Designing an antibody Fv against phosphoribosylglycinamide formyltransferase

The target was a Myxococcota protein annotated as phosphoribosylglycinamide formyltransferase, possibly a single domain of it.

Target sequence: MSDDLLGRVRAIIEALPETSEKLSHGSPTWWGGKRTFATFHSGSYDEGRPGVWIKLPEGAQEDLIATDPDRFYRPKYLGHKGWVGVRLVPRANWAEVESLLVEGYTTVAPKRALDQLK

Starting Fv: VH: QVQLVESGGGVVRPGRSLRLSCAASGFTYNSLQDNWVRQAPGKGLEWVAYIESYNGKTYYRDSVKGRFTISRDDSKNTLYLQMNSLRTEDTAVYYCARNYYKYSPSSGEPEPNYVWGLGTTVTVSS VL: DIVMTQSPLSLSVTPGEPASISCRSSQSLDDDDDLVLLDWYLQKPGHSPQLLIYLVSIRVSGVPDRFSGSGSGTEYTLKISRVEAEDVGVYYCMQDGPSGSTFGQGTKLEIK

Co-folded model of the target and the binder:
């Protein structure tokens, strides 16, 4: 697997205020403040296809999957909580991935951190 | 294969300092998370400190905050724990533990790959 | 800090019989966060700890399927459906988070 995919996700998230990363069980995991919003998976739960799981507002998972089930899926363990899996292969739309990561971050981040994004 | 060797333990009186080292060797040492975990005689495991390797952020258990400092020197492939103002309750075997993210060539699946050292003993007694 | 309390602290099991170890957290691990970073470790005599189960219920590759994890909220359980001699050691639950980790106090498993 190429480190470029993880590096690109990491670079997007590191630009956001008050984030932290911890390697949880081989999977990089990100918090906005004290709550998780994203985790990177190299494909063990999606037939070898790398992806990022993102916490999104209610309804977004279903809308994204309905729009493009080849790129969006219901992730294991967190899908019932509204998280969406975003496949990063064969071709990621990085503007879209960035938008989704920022949206996920805004669902969990403290107000002072959100005020810095304006 | 990565191997970890701790050193720097010893017997000291309360209030003194020690610096623990954890040297890594092997072909791969791209850990993303480095940890110190201790085990007092006859007791369970206790988390002490963690450092994120790529951004250098550090985390400590409350009882050691302000006294202990975790750091990493990538040029020497070595993790450190500076322990100041030692107390008798700090007496333990100290392990370094590094989570090497690993992909299997045959399966492509990532999974946790924690590599632990053998431990170094710190005894704080008056 | 979140306190993890294990029970029992010790158990003695006849080979081939089941074992169950409970872990209770001082606050819910899933009330404020969707991702429950709850792990189970085994420390065999004379060895460093090894991870058995992560994310409550996922077995690490190579861990026998007689090991299973479950739980939610404040209550988490490790089960061994048929204990074998190689399962001897001390079992720890651990919660994980952005500000650090906490282990339970351990459960010593012995063979009768």
């Amino acid at each position: 697997m190429s480190d470029d995919l993880l590096g690109r996700v990491r670079a997007i998230i590191e630009a956001l205020p008050e984030t932290s990363e911890k390697l949880s069980h081989g999977s990089p995991t990100w918090w906005g403040g004290k709550r998780t919003f994203a985790t990177f998976h190299s494909g063990s739960y999606d037939e070898g296809r790398p992806g990022v799981w993102i916490k999104l507002p209610e309804g977004a998972q279903e809308d994204l999957i309905a729009t493009d089930p080849d790129r969006f899926y219901r992730p294991k363990y967190l899908g019932h909580k509204g998280w969406v899996g975003v496949r990063l292969v064969p071709r990621a739309n990085w503007a879209e991935v960035e938008s989704l990561l920022v949206e996920g971050y805004t669902t969990v981040a403290p107000k002072r951190a959100l005020d810095q994004l304006k | 294969q990565v191997q970890l060797v701790e050193s720097g333990g010893g017997v000291v009186r309360p209030g003194r300092s020690l610096r623990l080292s954890c040297a890594a060797s092997g072909f791969t040492y791209n850990s993303l998370q480095d940890n110190w975990v201790r085990q007092a005689p006859g007791k369970g495991l206790e988390w002490v400190a963690y450092i994120e390797s790529y951004n250098g952020k550090t985390y400590y258990r409350d009882s050691v905050k302000g006294r202990f400092t975790i750091s990493r020197d990538d040029s020497k492939n070595t993790l450190y724990l500076q322990m100041n103002s030692l107390r008798t309750e700090d007496t333990a075997v100290y392990y370094c533990a590094r989570n090497y993210y690993k992909y299997s060539p045959s399966s492509g699946e990532p999974e946790p790959n924690y590599v632990w050292g053998l431990g170094t003993t710190v005894t704080v007694s008056s | 800090d979140i306190v993890m309390t294990q029970s029992p602290l010790s158990l003695s099991v006849t080979p081939g019989e089941p074992a169950s170890i409970s872990c209770r957290s001082s606050q819910s691990l899933d009330d404020d966060d969707d991702l429950v970073l709850l792990d189970w470790y085994l420390q065999k005599p004379g060895h460093s700890p090894q991870l058995l189960i992560y994310l409550v219920s996922i077995r690490v590759s190579g861990v026998p399927d007689r090991f299973s994890g479950s739980g939610s909220g404040t209550e988490y359980t490790l089960k061994i459906s048929r204990v074998e001699a190689e399962d001897v050691g001390v079992y720890y639950c651990m919660q994980d988070g952005p500000s650090g980790s906490t282990f339970g106090q351990g459960t010593k498993l012995e063979i009768k």

The site centred on target S20 to W31, two strand segments joined by a loop carrying H25 and G26. Around them were basic residues (R10, R35, K55, K81) and aromatic or aliphatic ones (Y45, Y77, L78, W83). Binder residues are marked VH or VL and numbered sequentially along each chain; unmarked residues belong to the target. Every structure and ranking here was computed, and none came from an assay.

1. VL Y54→R ranked about level with the starting design. This framework tyrosine had rested against H25. Arginine instead lay against Y45 and hydrogen-bonded to S27, Y45 and the G26 backbone. The pose shifted, with VH P112 and VL L55 leaving H25 and VH Y114 meeting it. Gains and losses apparently cancelled, and tyrosine was kept.

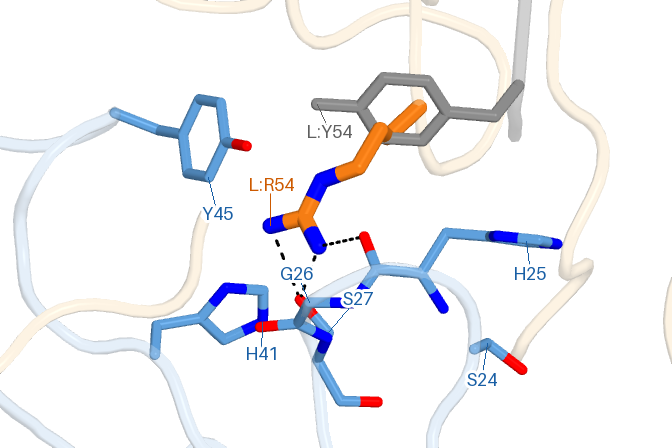
VL Y54→R near target H25, G26, S27 and Y45, with the old side chain gray, the new one orange and target residues blue. In every panel, a dashed line is a polar contact in that particular model; some don't hold up in repeat predictions, and the text doesn't count them.

2. VH E52→Y scored below the starting design and was dropped. The CDR-H2 glutamate had sat against E21, so removing a like charge might have seemed helpful. The mutant could not be placed reliably on the target, however, and a poor fit for the larger ring is only a guess.

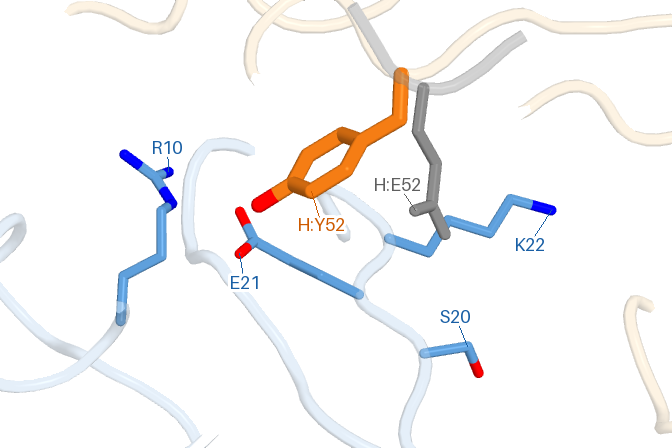
VH E52→Y, with the mutant overlaid on the earlier pose, near target R10, S20, E21 and K22.

3. VL D33→V ranked lower than the starting design. This CDR-L1 aspartate had contacted R35 and hydrogen-bonded to both the side chain and backbone of T36. A valine side chain offers neither hydrogen bonds nor negative charge, which may explain the decline, although the mutant's pose was too uncertain to tell. Aspartate stayed.

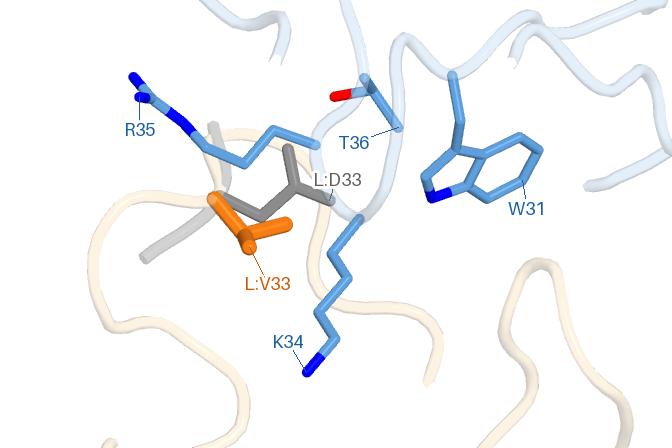
VL D33→V beside target W31, K34, R35 and T36.

4. VH L32→Y scored above the starting design and became the best design so far. The CDR-H1 leucine had leaned on L23, whereas tyrosine only grazed it. Elsewhere, VH N99 gained hydrogen bonds to the backbone of L23 and G26, and VL D33 lost contact with R35. The benefit was probably indirect, perhaps through better seating of CDR-H3 against the target loop.

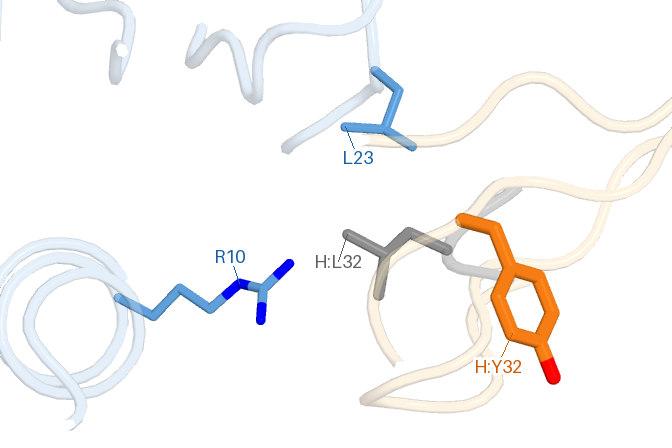
VH L32→Y with target R10 and L23.

5. With VH K57→L, the mutant ranked below the best design so far and was set aside. This CDR-H2 position was peripheral either way: lysine brushed T19, and leucine brushed E21. The bond from VH N99 to the G26 backbone disappeared. That loss, or the removal of a positive charge near acidic E21, may have been responsible.

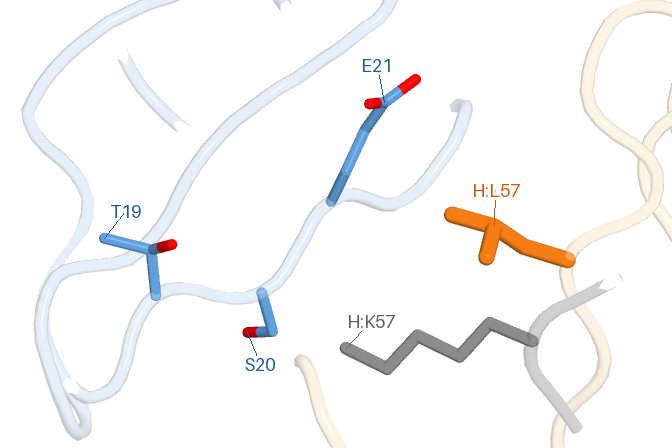
VH K57→L alongside target T19, S20 and E21.

6. VL D33→L scored below the best design so far and was not kept. By this stage the aspartate had no persistent partner. Leucine lay against K55 and K81 and bonded to W83 through its backbone, while VH N99 lost its bond to G26. Since both valine and leucine fared worse, this basic patch may favor a nearby negative charge over added nonpolar contact.

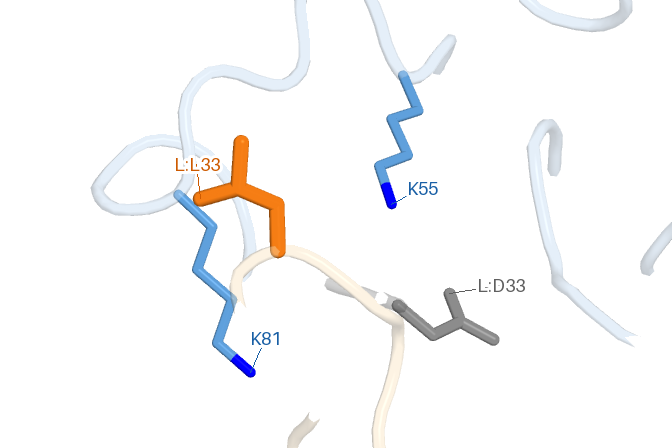
VL D33→L near target K55 and K81, with the old binder overlaid on the new pose.

7. VH Y54→G left the ranking essentially unchanged. The CDR-H2 tyrosine had lain against R10 and E21 and hydrogen-bonded to E21, while glycine made no lasting contact. VH Q33 also left K22, and VH N99 lost its bonds to the target backbone. The contacts do not explain why this cost so little. Tyrosine was retained.

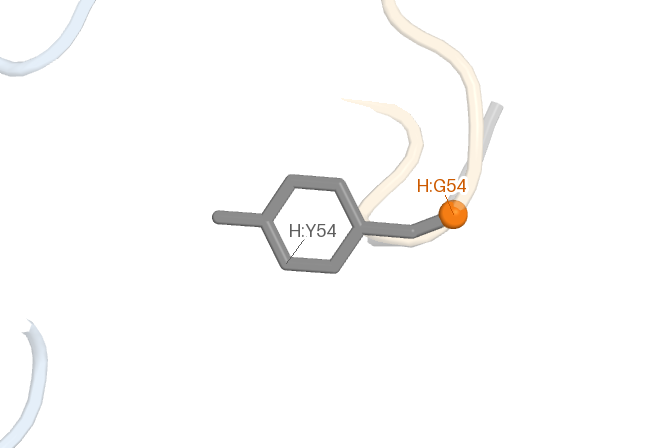
VH Y54→G, with the old binder overlaid on the new pose and no target residue close enough to draw.

8. VH Y101→L ranked higher than the best design so far and was carried forward. The CDR-H3 tyrosine had spread across G26, P28, F40 and S42, of which leucine kept only G26. VH Q33 traded its K22 contact for a bond to the L23 backbone, VH Y54 reached L23, and VL L55 met Y77, while VH N99 lost its bonds to L23 and G26. The smaller side chain may have let neighbouring loops settle more favorably.

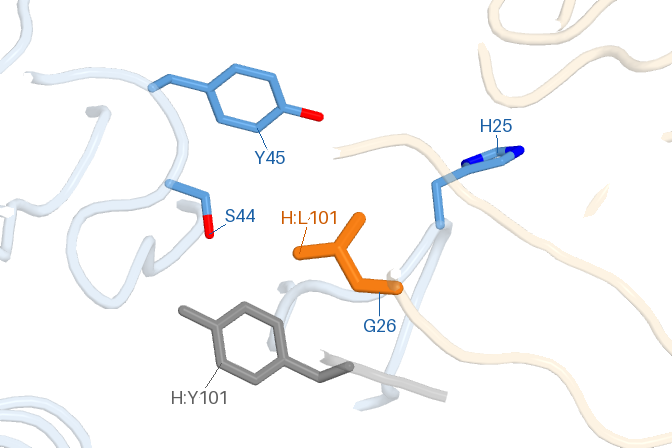
VH Y101→L near target H25, G26, S44 and Y45, with the old binder overlaid on the new pose.

9. VH N99→D scored above the best design so far and took its place. The CDR-H3 asparagine had only skimmed L23, H25 and G26. Aspartate sat against H25 and hydrogen-bonded to its side chain and backbone, plausibly because a carboxylate is a stronger acceptor than an amide. New bonds also joined VH S31 to the G26 backbone and the VL D33 backbone to K55, although VH Q33 lost its bond to L23.

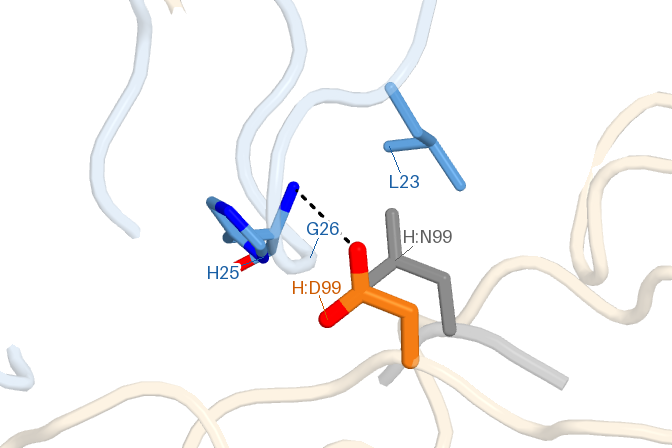
VH N99→D beside target L23, H25 and G26.

10. VL D39→H ranked far lower than the best design so far and was discarded. The CDR-L1 aspartate had hydrogen-bonded to H25, whereas histidine merely pressed against it. The pose moved, with VH S31 switching from G26 to R10 and VH Y54 bonding to E14. Together with the previous mutant, this suggested that H25 is best served by small acidic partners.

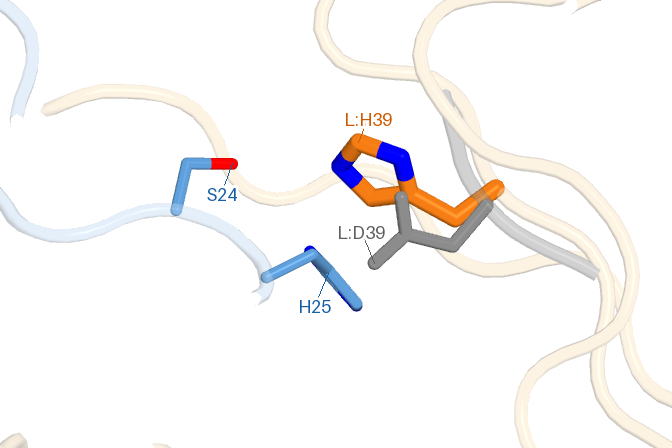
VL D39→H near target S24 and H25, with the old binder overlaid on the new pose.

11. The VL D96→Q mutant scored far below the best design so far. The CDR-L3 aspartate had formed a salt bridge with K22, while neutral glutamine made only glancing contact with K22 through H25 and with W31. The salt bridge between VL D30 and K81 also disappeared. Lost charge pairing was the likely cause, and aspartate remained.

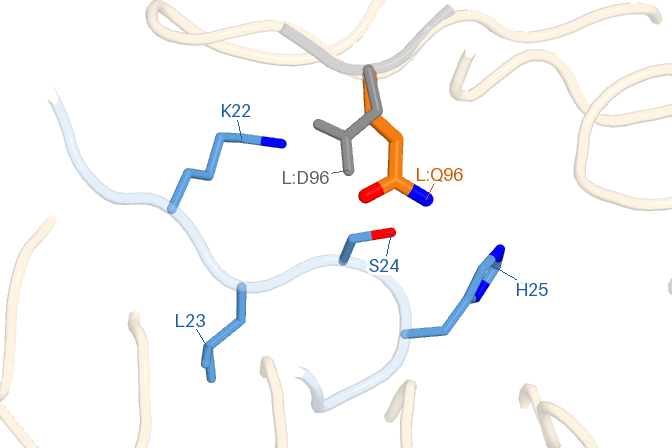
VL D96→Q with target K22, L23, S24 and H25.

12. VH Y54→R ranked lower than the best design so far and was dropped. Tyrosine now rested on L6, R10 and L23, but arginine found no stable partner. VH E52 lost contact with K22, VL D30 with K81, and VL D32 with K55. Glycine had been tolerated here, albeit in an earlier design, so a positive charge near R10 may have mattered more than the missing ring.

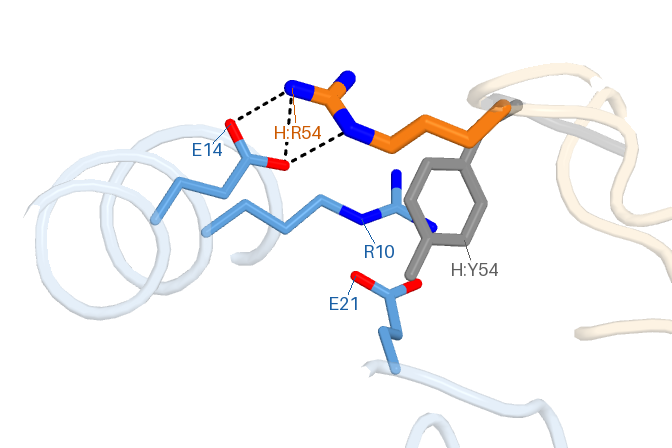
VH Y54→R near target R10, E14 and E21, with the old binder overlaid on the new pose.

13. VH S31→I ranked above the best design so far and was kept. The CDR-H1 serine had hydrogen-bonded to the G26 backbone, while isoleucine lightly touched L23, G26 and P28. VH Q33 regained its bond to the L23 backbone, and VH D99 settled against L23 and S24 but lost its bond to the H25 side chain. The gain may have come from this adjustment of neighbours, since isoleucine itself made little contact.

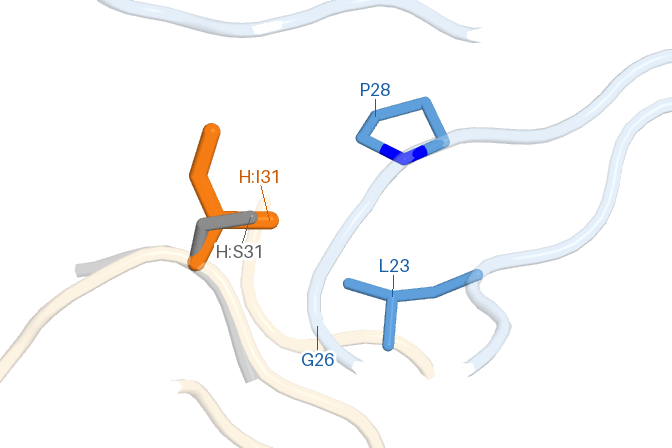
VH S31→I beside target L23, G26 and P28.

14. VL L35→P scored below the best design so far, so leucine stayed. Both residues nestled against T36, L78 and W83, but proline lacked the backbone hydrogen bond to T36. VH D99 and VL L37 also lost contact with S24. Proline has no backbone NH and restricts loop shape, and either property could have unsettled this part of CDR-L1.

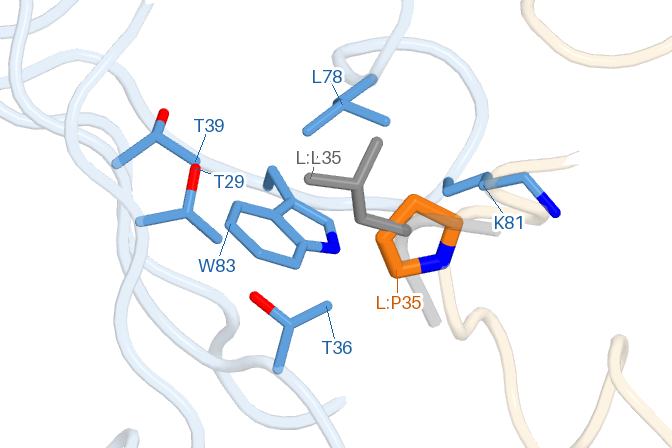
VL L35→P among target T36, L78, K81 and W83.

The best design overall was mutant 13, carrying VH S31→I/L32→Y/N99→D/Y101→L with VL unchanged. It ranked far higher than the starting design, and its interface was predicted with confidence.

Final Fv: VH: QVQLVESGGGVVRPGRSLRLSCAASGFTYNIYQDNWVRQAPGKGLEWVAYIESYNGKTYYRDSVKGRFTISRDDSKNTLYLQMNSLRTEDTAVYYCARDYLKYSPSSGEPEPNYVWGLGTTVTVSS VL: DIVMTQSPLSLSVTPGEPASISCRSSQSLDDDDDLVLLDWYLQKPGHSPQLLIYLVSIRVSGVPDRFSGSGSGTEYTLKISRVEAEDVGVYYCMQDGPSGSTFGQGTKLEIK

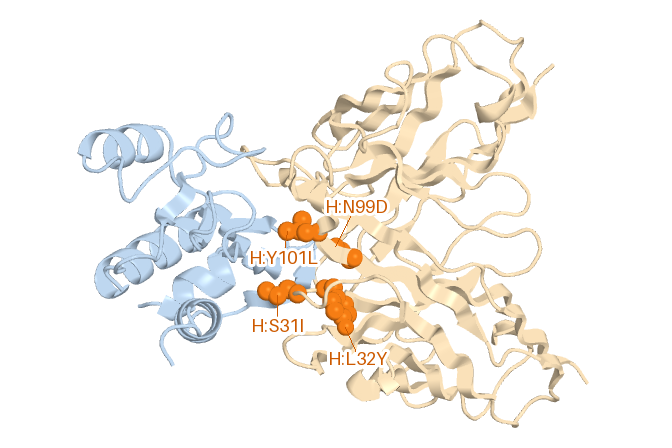
The whole final complex, with the target pale blue, the binder pale orange and the side chains that differ from the start as orange spheres.

The predictions favored a binder that surrounds K22 to G26 with small acidic side chains. VL D96 paired with K22, VL D39 bonded to H25, and VH D99 bonded to the backbone of H25 and G26, supported by VH Q33 at K22 and L23. They also favored keeping CDR-L1 acidic opposite R35, K55 and K81, with VL L35 supplying both a backbone bond to T36 and nonpolar contact with L78 and W83. Around the central loop, they preferred isoleucine at VH 31, tyrosine at VH 32 and leucine at VH 101, although each gave up some direct interaction when introduced.

The predictions argued most strongly against losing the aspartates at VL 39 and VL 96. They also disfavored nonpolar replacements at VL 33, proline at VL 35, tyrosine at VH 52, arginine at VH 54 and leucine at VH 57.